The target is a bacterial enamine/imine deaminase, and the binder is a 70-residue minibinder.

Target sequence: MEKVGAYSRAVVDGDWVFVSGCGGHDYVTGAISEDVAEQAAQAFRNIASALDKAGAELADVVRISLILSDAADYPKVAPVLRDNLDKVRPACTAWVAPLMDPRMKIEIEVTARHDRQASRS

Starting binder sequence: DIYLNLAHNRVLLEEDGKYTLIDMDTGEEYEADSGTWHRDKDNKNVLVLTKPSGEKYTLVMEKGRVLIPN

Backbone model:
Amino acid sequence: MEKVGAYSRAVVDGDWVFVSGCGGHDYVTGAISEDVAEQAAQAFRNIASALDKAGAELADVVRISLILSDAADYPKVAPVLRDNLDKVRPACTAWVAPLMDPRMKIEIEVTARHDRQASRS
Amino acid sequence: DIYLNLAHNRVLLEEDGKYTLIDMDTGEEYEADSGTWHRDKDNKNVLVLTKPSGEKYTLVMEKGRVLIPN
């Protein structure tokens, strides 16, 4: 899989961390919930894991992109977004498109930045 | 010794196969989060780190960047 795709889970470049889009897969088992809210929650766990390996955390997120396969699902994921990002308030773009795996209902991409001023406060 | 710069911390990779996490802003060393490391046998830019828990993860050195593989 990684050898076929020429991309990283995340890239650390100075203060910046670029995380590839995450779906709701448990990447150990390959399982994915049929429930879009559960997919969103798992996607955030996948993102948090990638950020941790990069020496970052969700509080550092400044940009988020959301892809939904069905616009009607947005109200179902909104509470999950709030639970993860209410204190972070990143720039956000959301749109509707088919996803690469037909079981996926949401994909979430984040960009994070270490803010040296925040560590001082 | 090798330093890898991550966002909030720096990874110090020592010749004896130990690594230490160092806070990027304060310089504080996190001994409880220290572990072991080795280079991949086929690609010396690939570093395999083992946490005190035994969990392994991989960092890839790439021209001034650190890549987190899938």
């Amino acid at each position: 899989m990684e050898k076929v795709g020429a991309y990283s889970r995340a890239v650390v470049d100075g203060d910046w961390v670029f995380v590839s889009g995450c779906g709701g897969h448990d990447y150990v088992t390959g399982a994915i919930s049929e429930d879009v809210a559960e997919q969103a929650a798992q996607a955030f766990r996948n993102i948090a894991s990638a950020l941790d390996k990069a020496g970052a955390e969700l509080a550092d997120v400044v940009r988020i992109s959301l892809i939904l396969s069905d616009a009607a699902d947005y109200p179902k994921v909104a509470p999950v977004l709030r639970d993860n990002l209410d204190k972070v308030r990143p720039a956000c773009t959301a749109w509707v498109a088919p996803l690469m795996d037909p079981r996926m209902k949401i994909e979430i991409e984040v960009t994070a930045r270490h803010d040296r001023q925040a560590s001082r406060s | 010794d090798i330093y890898l710069n991550l966002a909030h911390n720096r990874v110090l990779l020592e010749e004896d196969g130990k690594y230490t996490l160092i806070d990027m802003d304060t310089g504080e060393e996190y001994e409880a989060d220290s572990g072991t490391w080795h280079r991949d046998k086929d690609n010396k830019n690939v570093l395999v780190l083992t946490k005190p828990s035994g969990e392994k993860y991989t960092l890839v050195m790439e021209k001034g960047r650190v890549l987190i593989p899938n």

The site on the target spans a strand (Arg9 to Asp13), the end of a helix (Asp52 to Ala54), the following loop (Gly55 and Ala56) and nearby His114. Binder residues 65 to 68 run along the strand and pair with its backbone, while a binder loop, residues 6 to 8, rests against the helix end and target loop. All structures and binding changes here are computed predictions, not measurements. Each variant is made from, and compared with, the best design so far, called the baseline.

## Variant 1

What happens with Ala7Leu/Asn70Gln, which lengthens a loop side chain and the binder's last residue?

Result: Predicted affinity rises, and both mutations enter the baseline. Ala7 packed only on target Ala56. Leu7 keeps the backbone hydrogen bond to target Ala54 and reaches into a pocket formed by target Asp15, Trp16, Val17, Ala56, Asp60, Arg113 and His114. Gln70 still hydrogen-bonds to target Arg9, but trades a bond to the backbone of target Tyr7 for one to that of Ser8 and leaves Glu2. Filling the pocket is a plausible source of the gain, though the mutations are not separated here.

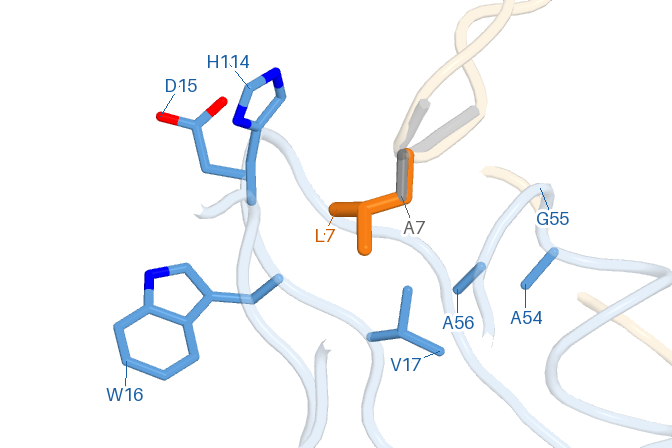
Ala7Leu near target Trp16, Val17, Ala56 and His114, with the old side chain gray, the new one orange and target residues blue. Each close-up shows one of several predicted models, with close polar atoms joined by dashes; the text counts only contacts that most of the models share.

## Variant 2

How does Leu6Tyr, an aromatic ring in the same binder loop, fare?

Result: It is expected to be a much weaker binder. Leu6 packed on target Ala54 and Gly55, whereas Tyr6 lies on Val12 and Ala54. Next door, binder Leu7 loses its backbone bond to target Ala54 and its packing on Trp16 and Asp60. The bulky ring appears to unseat the loop.

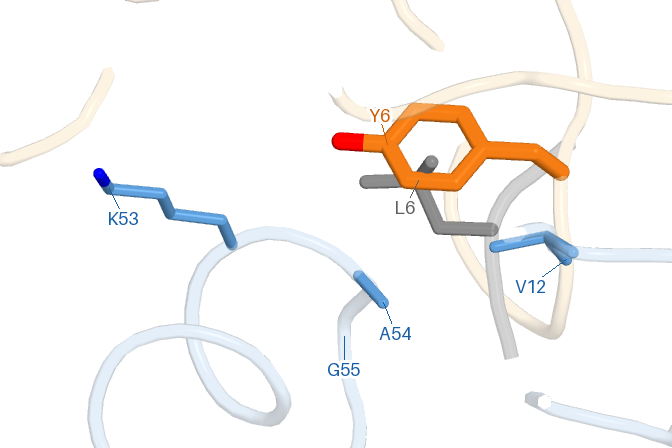
Leu6Tyr beside target Val12, Lys53, Ala54 and Gly55.

## Variant 3

What does Arg65Gln/Ile68Ser do to the binder's last strand?

Result: The variant comes out far behind in the prediction, with no reliable bound arrangement. Arg65 formed a salt bridge with target Asp13. Ile68 paired with the backbone of target Arg9 and Ala10 and packed on Ala10, Lys53 and Ala54. Glutamine lacks the charge and serine the hydrophobic bulk, and either loss could matter.

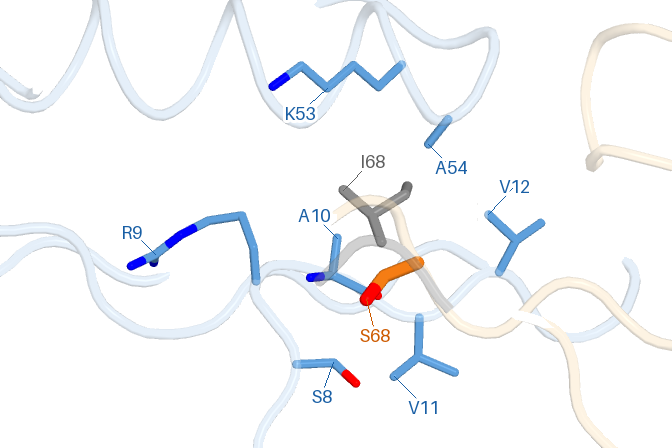
Ile68Ser, overlaid on the baseline pose, near target Ala10, Lys53 and Ala54.

## Variant 4

How does Pro69Trp, at the end of that strand, compare?

Result: It outperforms the baseline in silico and is carried forward. Pro69 only grazed target Arg9, while Trp69 packs on target Ser8 and hydrogen-bonds to it. Binder Glu55 gains a salt bridge, and Gln70 a hydrogen bond, with target Lys53. These additions seem to outweigh what is lost: binder Asp25's bond to target His114, Arg65's salt bridge to target Asp13 and Val66's packing on target Val12.

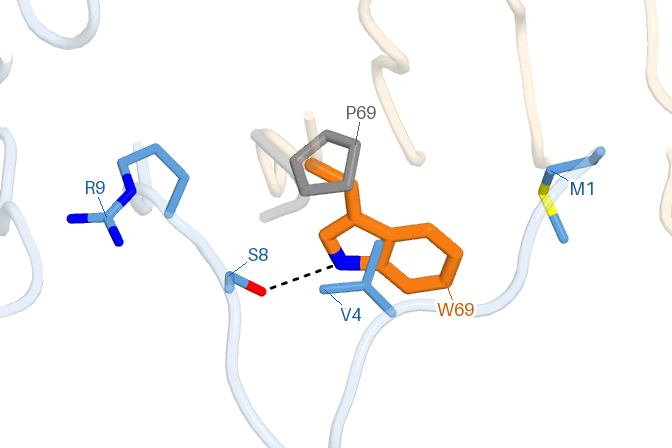
Pro69Trp with target Met1, Val4, Ser8 and Arg9.

## Variant 5

What follows from Leu6Gln/Glu55Ala, which makes a binder loop residue polar and removes a charge from a strand?

Result: Predicted affinity falls sharply. Gln6 still packs on target Ala54 and Gly55 and adds a hydrogen bond to the backbone of Lys53, but Ala55 cannot keep the salt bridge to that lysine. The cost may lie in the missing charge, the less hydrophobic residue 6, or both.

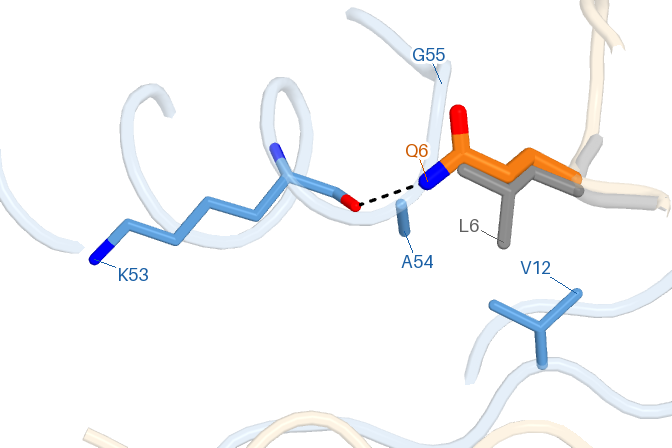
Leu6Gln near target Val12, Lys53, Ala54 and Gly55.

## Variant 6

What is the effect of Leu7Lys, a positive charge in the binder loop?

Result: The variant underperforms badly in silico. Lys7 retains much of leucine's packing and adds hydrogen bonds involving target His114 and Arg116, but loses target Trp16 and Asp60. Binder Leu6 also slips off target Gly55. A charge is probably costly to bury in this pocket, especially beside target Arg113.

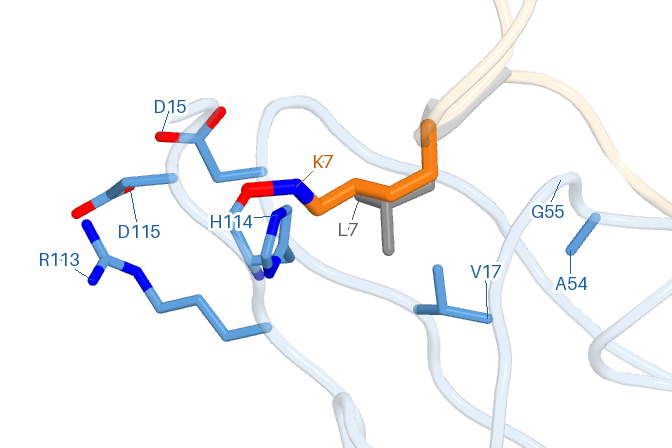
Leu7Lys among target Asp15, Val17, Arg113 and His114.

## Variant 7

How does Asp40Asn, which neutralizes another binder loop, affect the prediction?

Result: Predicted affinity is essentially unchanged, and the baseline keeps Asp40. Neither side chain makes lasting contact with the target, which likely explains the indifference. A new backbone hydrogen bond from binder Leu7 to target Arg116 brings no evident benefit.

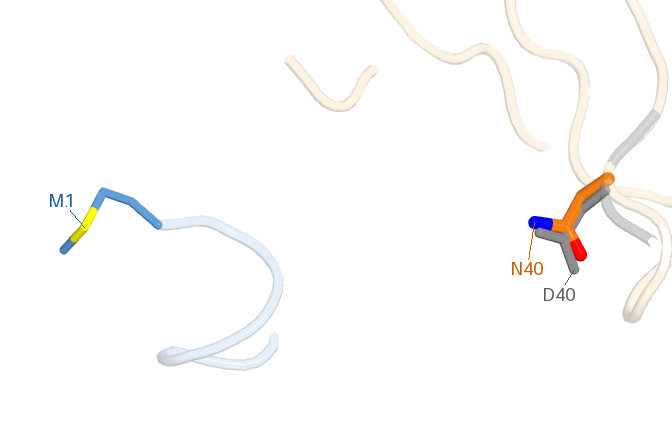
Asp40Asn shown with target Met1.

## Variant 8

What about Leu6Ala/Arg65Lys, which trims a loop residue and swaps one basic strand residue for another?

Result: This is expected to be a far weaker binder, and its position on the target becomes uncertain. Alanine offers little of the surface that Leu6 laid on target Ala54 and Gly55. Lysine keeps the charge of Arg65, which packed on target Val11 and Asp13, but lacks its flat guanidinium group. The blame cannot be divided.

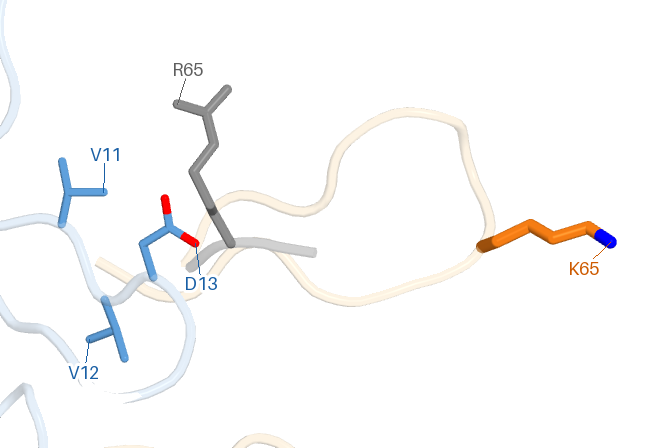
Arg65Lys, overlaid on the baseline pose, beside target Val11, Val12 and Asp13.

## Variant 9

How does the binder respond to Leu6Ile/Leu67Asp, in its loop and last strand?

Result: It falls far behind in the prediction, and no dependable complex emerges. Leu67 covered target Val11, a nonpolar partner that suits aspartate poorly. Isoleucine stays hydrophobic but branches nearer the backbone, so it may not reproduce Leu6's fit on target Ala54 and Gly55.

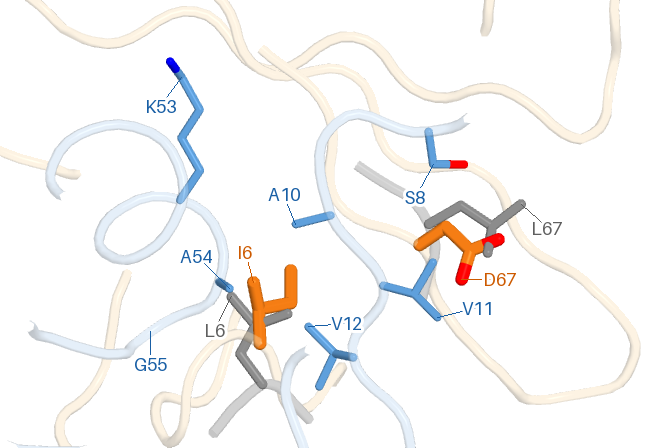
Leu6Ile/Leu67Asp, overlaid on the baseline pose, near target Val11, Val12, Ala54 and Gly55.

## Variant 10

What comes of shortening two binder side chains with Leu7Ala/Glu55Asp?

Result: Predicted affinity drops steeply. Ala7 keeps the backbone bond to target Ala54 but packs only on Ala56, vacating most of the pocket. Asp55 remains acidic yet loses the salt bridge to target Lys53, presumably for lack of reach. Both losses may contribute.

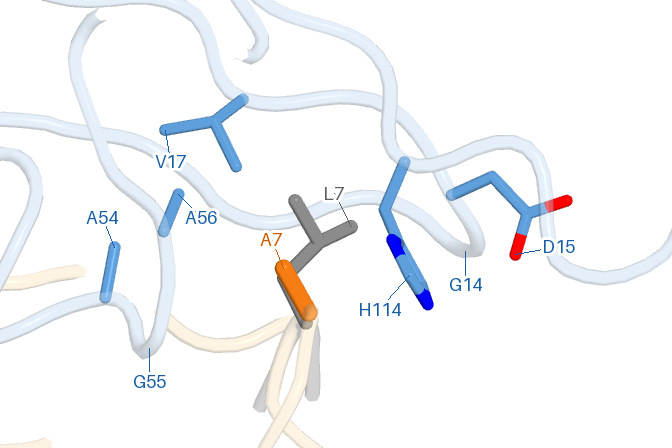
Leu7Ala near target Asp15, Val17, Ala56 and His114.

## Variant 11

How does Gln70Trp fare at the binder's C-terminus?

Result: It underperforms the baseline in silico. Gln70 packed on target Arg9 and hydrogen-bonded to Lys53. Trp70 spreads over target Arg9, Tyr27, Ser49, Ala50 and Lys53 but gives up that bond. The broader contact apparently does not make up for the polar one.

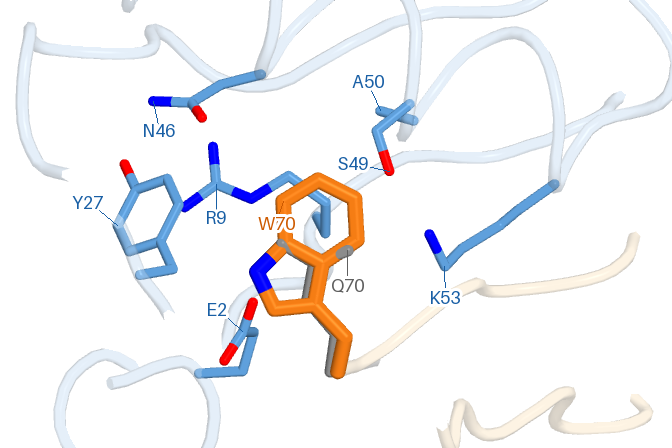
Gln70Trp among target Arg9, Tyr27, Ser49, Ala50 and Lys53.

## Variant 12

What does Leu6Ile/His8Phe do, on either side of binder Leu7?

Result: The variant is expected to be a much weaker binder. His8 hydrogen-bonded to target Asp60 and, through its backbone, to Gly55. Phe8 makes neither bond and rests on target His114 and Arg116. Ile6 moves from target Gly55 toward Val12, and binder Leu7 loses its backbone bond to target Ala54 and part of its pocket. The loop shifts much as it did with Leu6Tyr, so Phe8 need not be the sole cause.

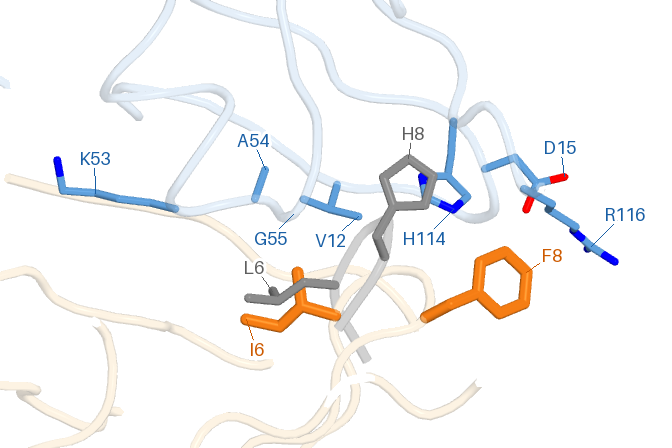
Leu6Ile/His8Phe near target Val12, Ala54, Gly55, His114 and Arg116.

## Variant 13

What is the outcome of Leu7Asn/Asn9Met, in the binder loop and the strand just after it?

Result: It comes out behind in the prediction. Asn7 hydrogen-bonds to the backbone of target Asp15, but its packing shrinks to Val17 and Ala56. Met9 packs on target Gly55, which Asn9 hardly reached, while binder His8 loses its packing on target Asp60. A less well filled pocket is a likely cause, though Met9 is not tested alone.

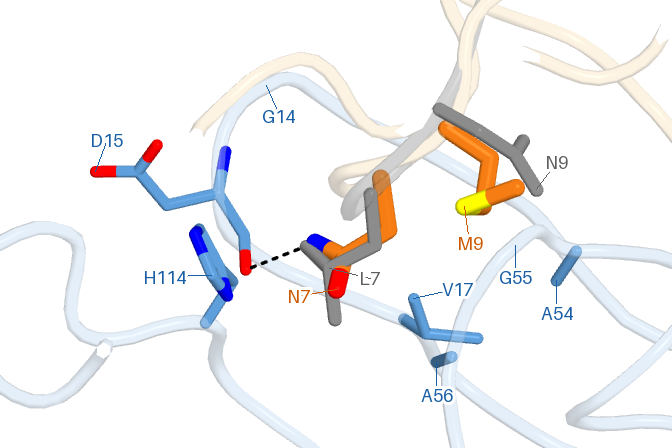
Leu7Asn/Asn9Met near target Asp15, Val17, Gly55 and Ala56.

## Variant 14

How does Leu67Asn, a polar residue of similar size in the last strand, compare?

Result: Predicted affinity falls a long way. Leu67 packed on target Val11, whereas Asn67 only brushes Ser8, Ala10 and Val11. Binder Leu7 also loses touch with target Trp16. This single mutation suggests that position 67 needs hydrophobic surface, in keeping with the Leu67Asp variant.

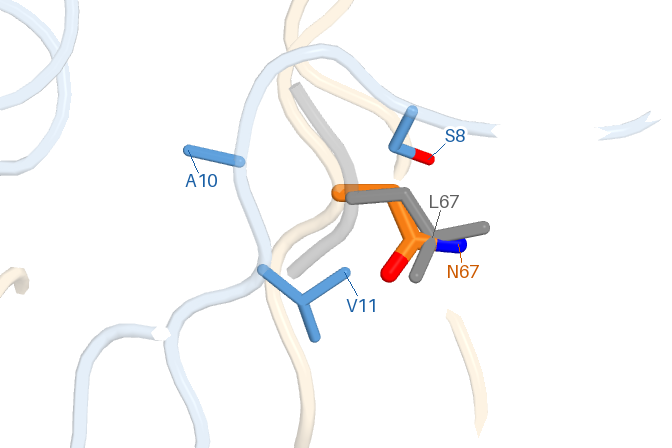
Leu67Asn beside target Ser8, Ala10 and Val11.

## Variant 15

What happens with Leu59Glu/Gln70Asn, which adds an acid to a binder strand and shortens the last residue?

Result: The variant underperforms heavily in silico, with no trustworthy binding mode. Leu59 made only marginal contact with target Lys53, so its interface contacts explain little, although a charge there might disturb the binder's own packing. Asn70 may be too short for Gln70's bond to target Lys53, but the starting design docked with asparagine there.

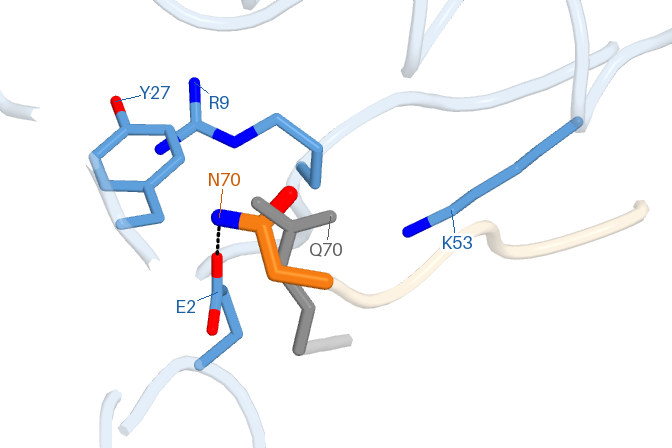
Gln70Asn with target Glu2, Arg9, Tyr27 and Lys53.

## Variant 16

What does Arg65Phe do at the start of the binder's last strand?

Result: It is expected to be a far weaker binder, and no clear placement on the target is found. Arg65 lay across target Val11 and Asp13. Phenylalanine could cover the valine, but its rigid, uncharged ring is probably a poor neighbor for the aspartate.

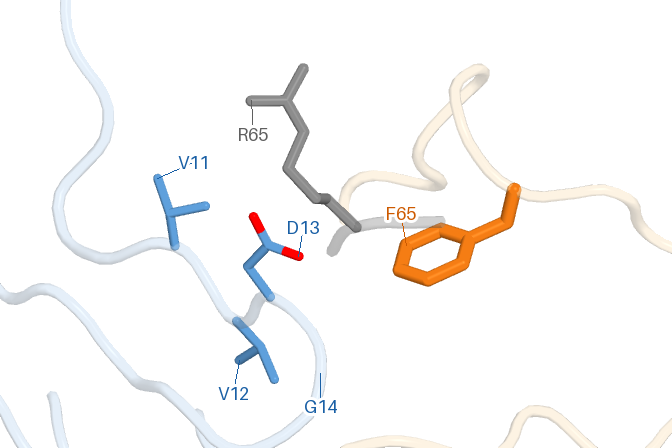
Arg65Phe, overlaid on the baseline pose, near target Val11, Val12, Asp13 and Gly14.

## What this target wants

The best design is variant 4, which carries Ala7Leu/Pro69Trp/Asn70Gln. It comes out far ahead of the starting design in the prediction, and its interface is modelled with confidence.

Final binder sequence: DIYLNLLHNRVLLEEDGKYTLIDMDTGEEYEADSGTWHRDKDNKNVLVLTKPSGEKYTLVMEKGRVLIWQ

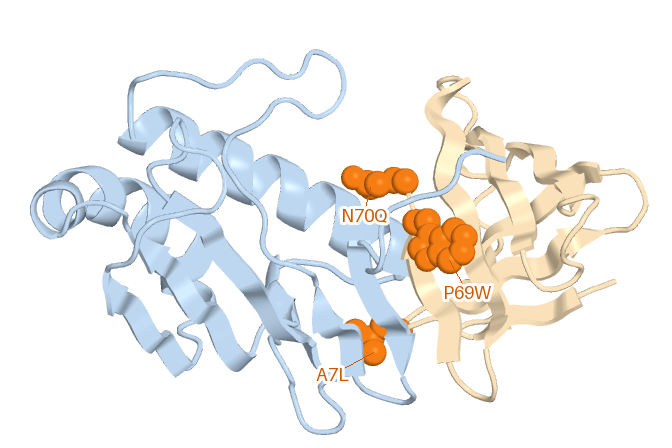
The final complex, with the target pale blue, the binder pale orange and the side chains that differ from the start as orange spheres.

The predictions favor two anchors. The first is the binder loop, with leucine at 6 against target Ala54 and Gly55, leucine at 7 in the pocket by target Val17 and Ala56, and histidine at 8 bonding to target Asp60. The second is the binder's last strand, paired with the target's through the backbones of Val66 and Ile68. It does best with arginine at 65 beside target Asp13, hydrophobic side chains at 67 and 68, and tryptophan at 69 against target Ser8. Around target Lys53, the predictions favor polar partners with enough reach, namely binder Glu55 and Gln70. Support for binder positions 8, 55 and 68 is less direct, since each changed only alongside another mutation.

The predictions disfavor a charged or small residue at binder position 7, a polar one at 67, and the aromatic rings tried at 6, 65 and 70. Extra hydrogen bonds or broader contact tend not to help when they displace an existing good fit.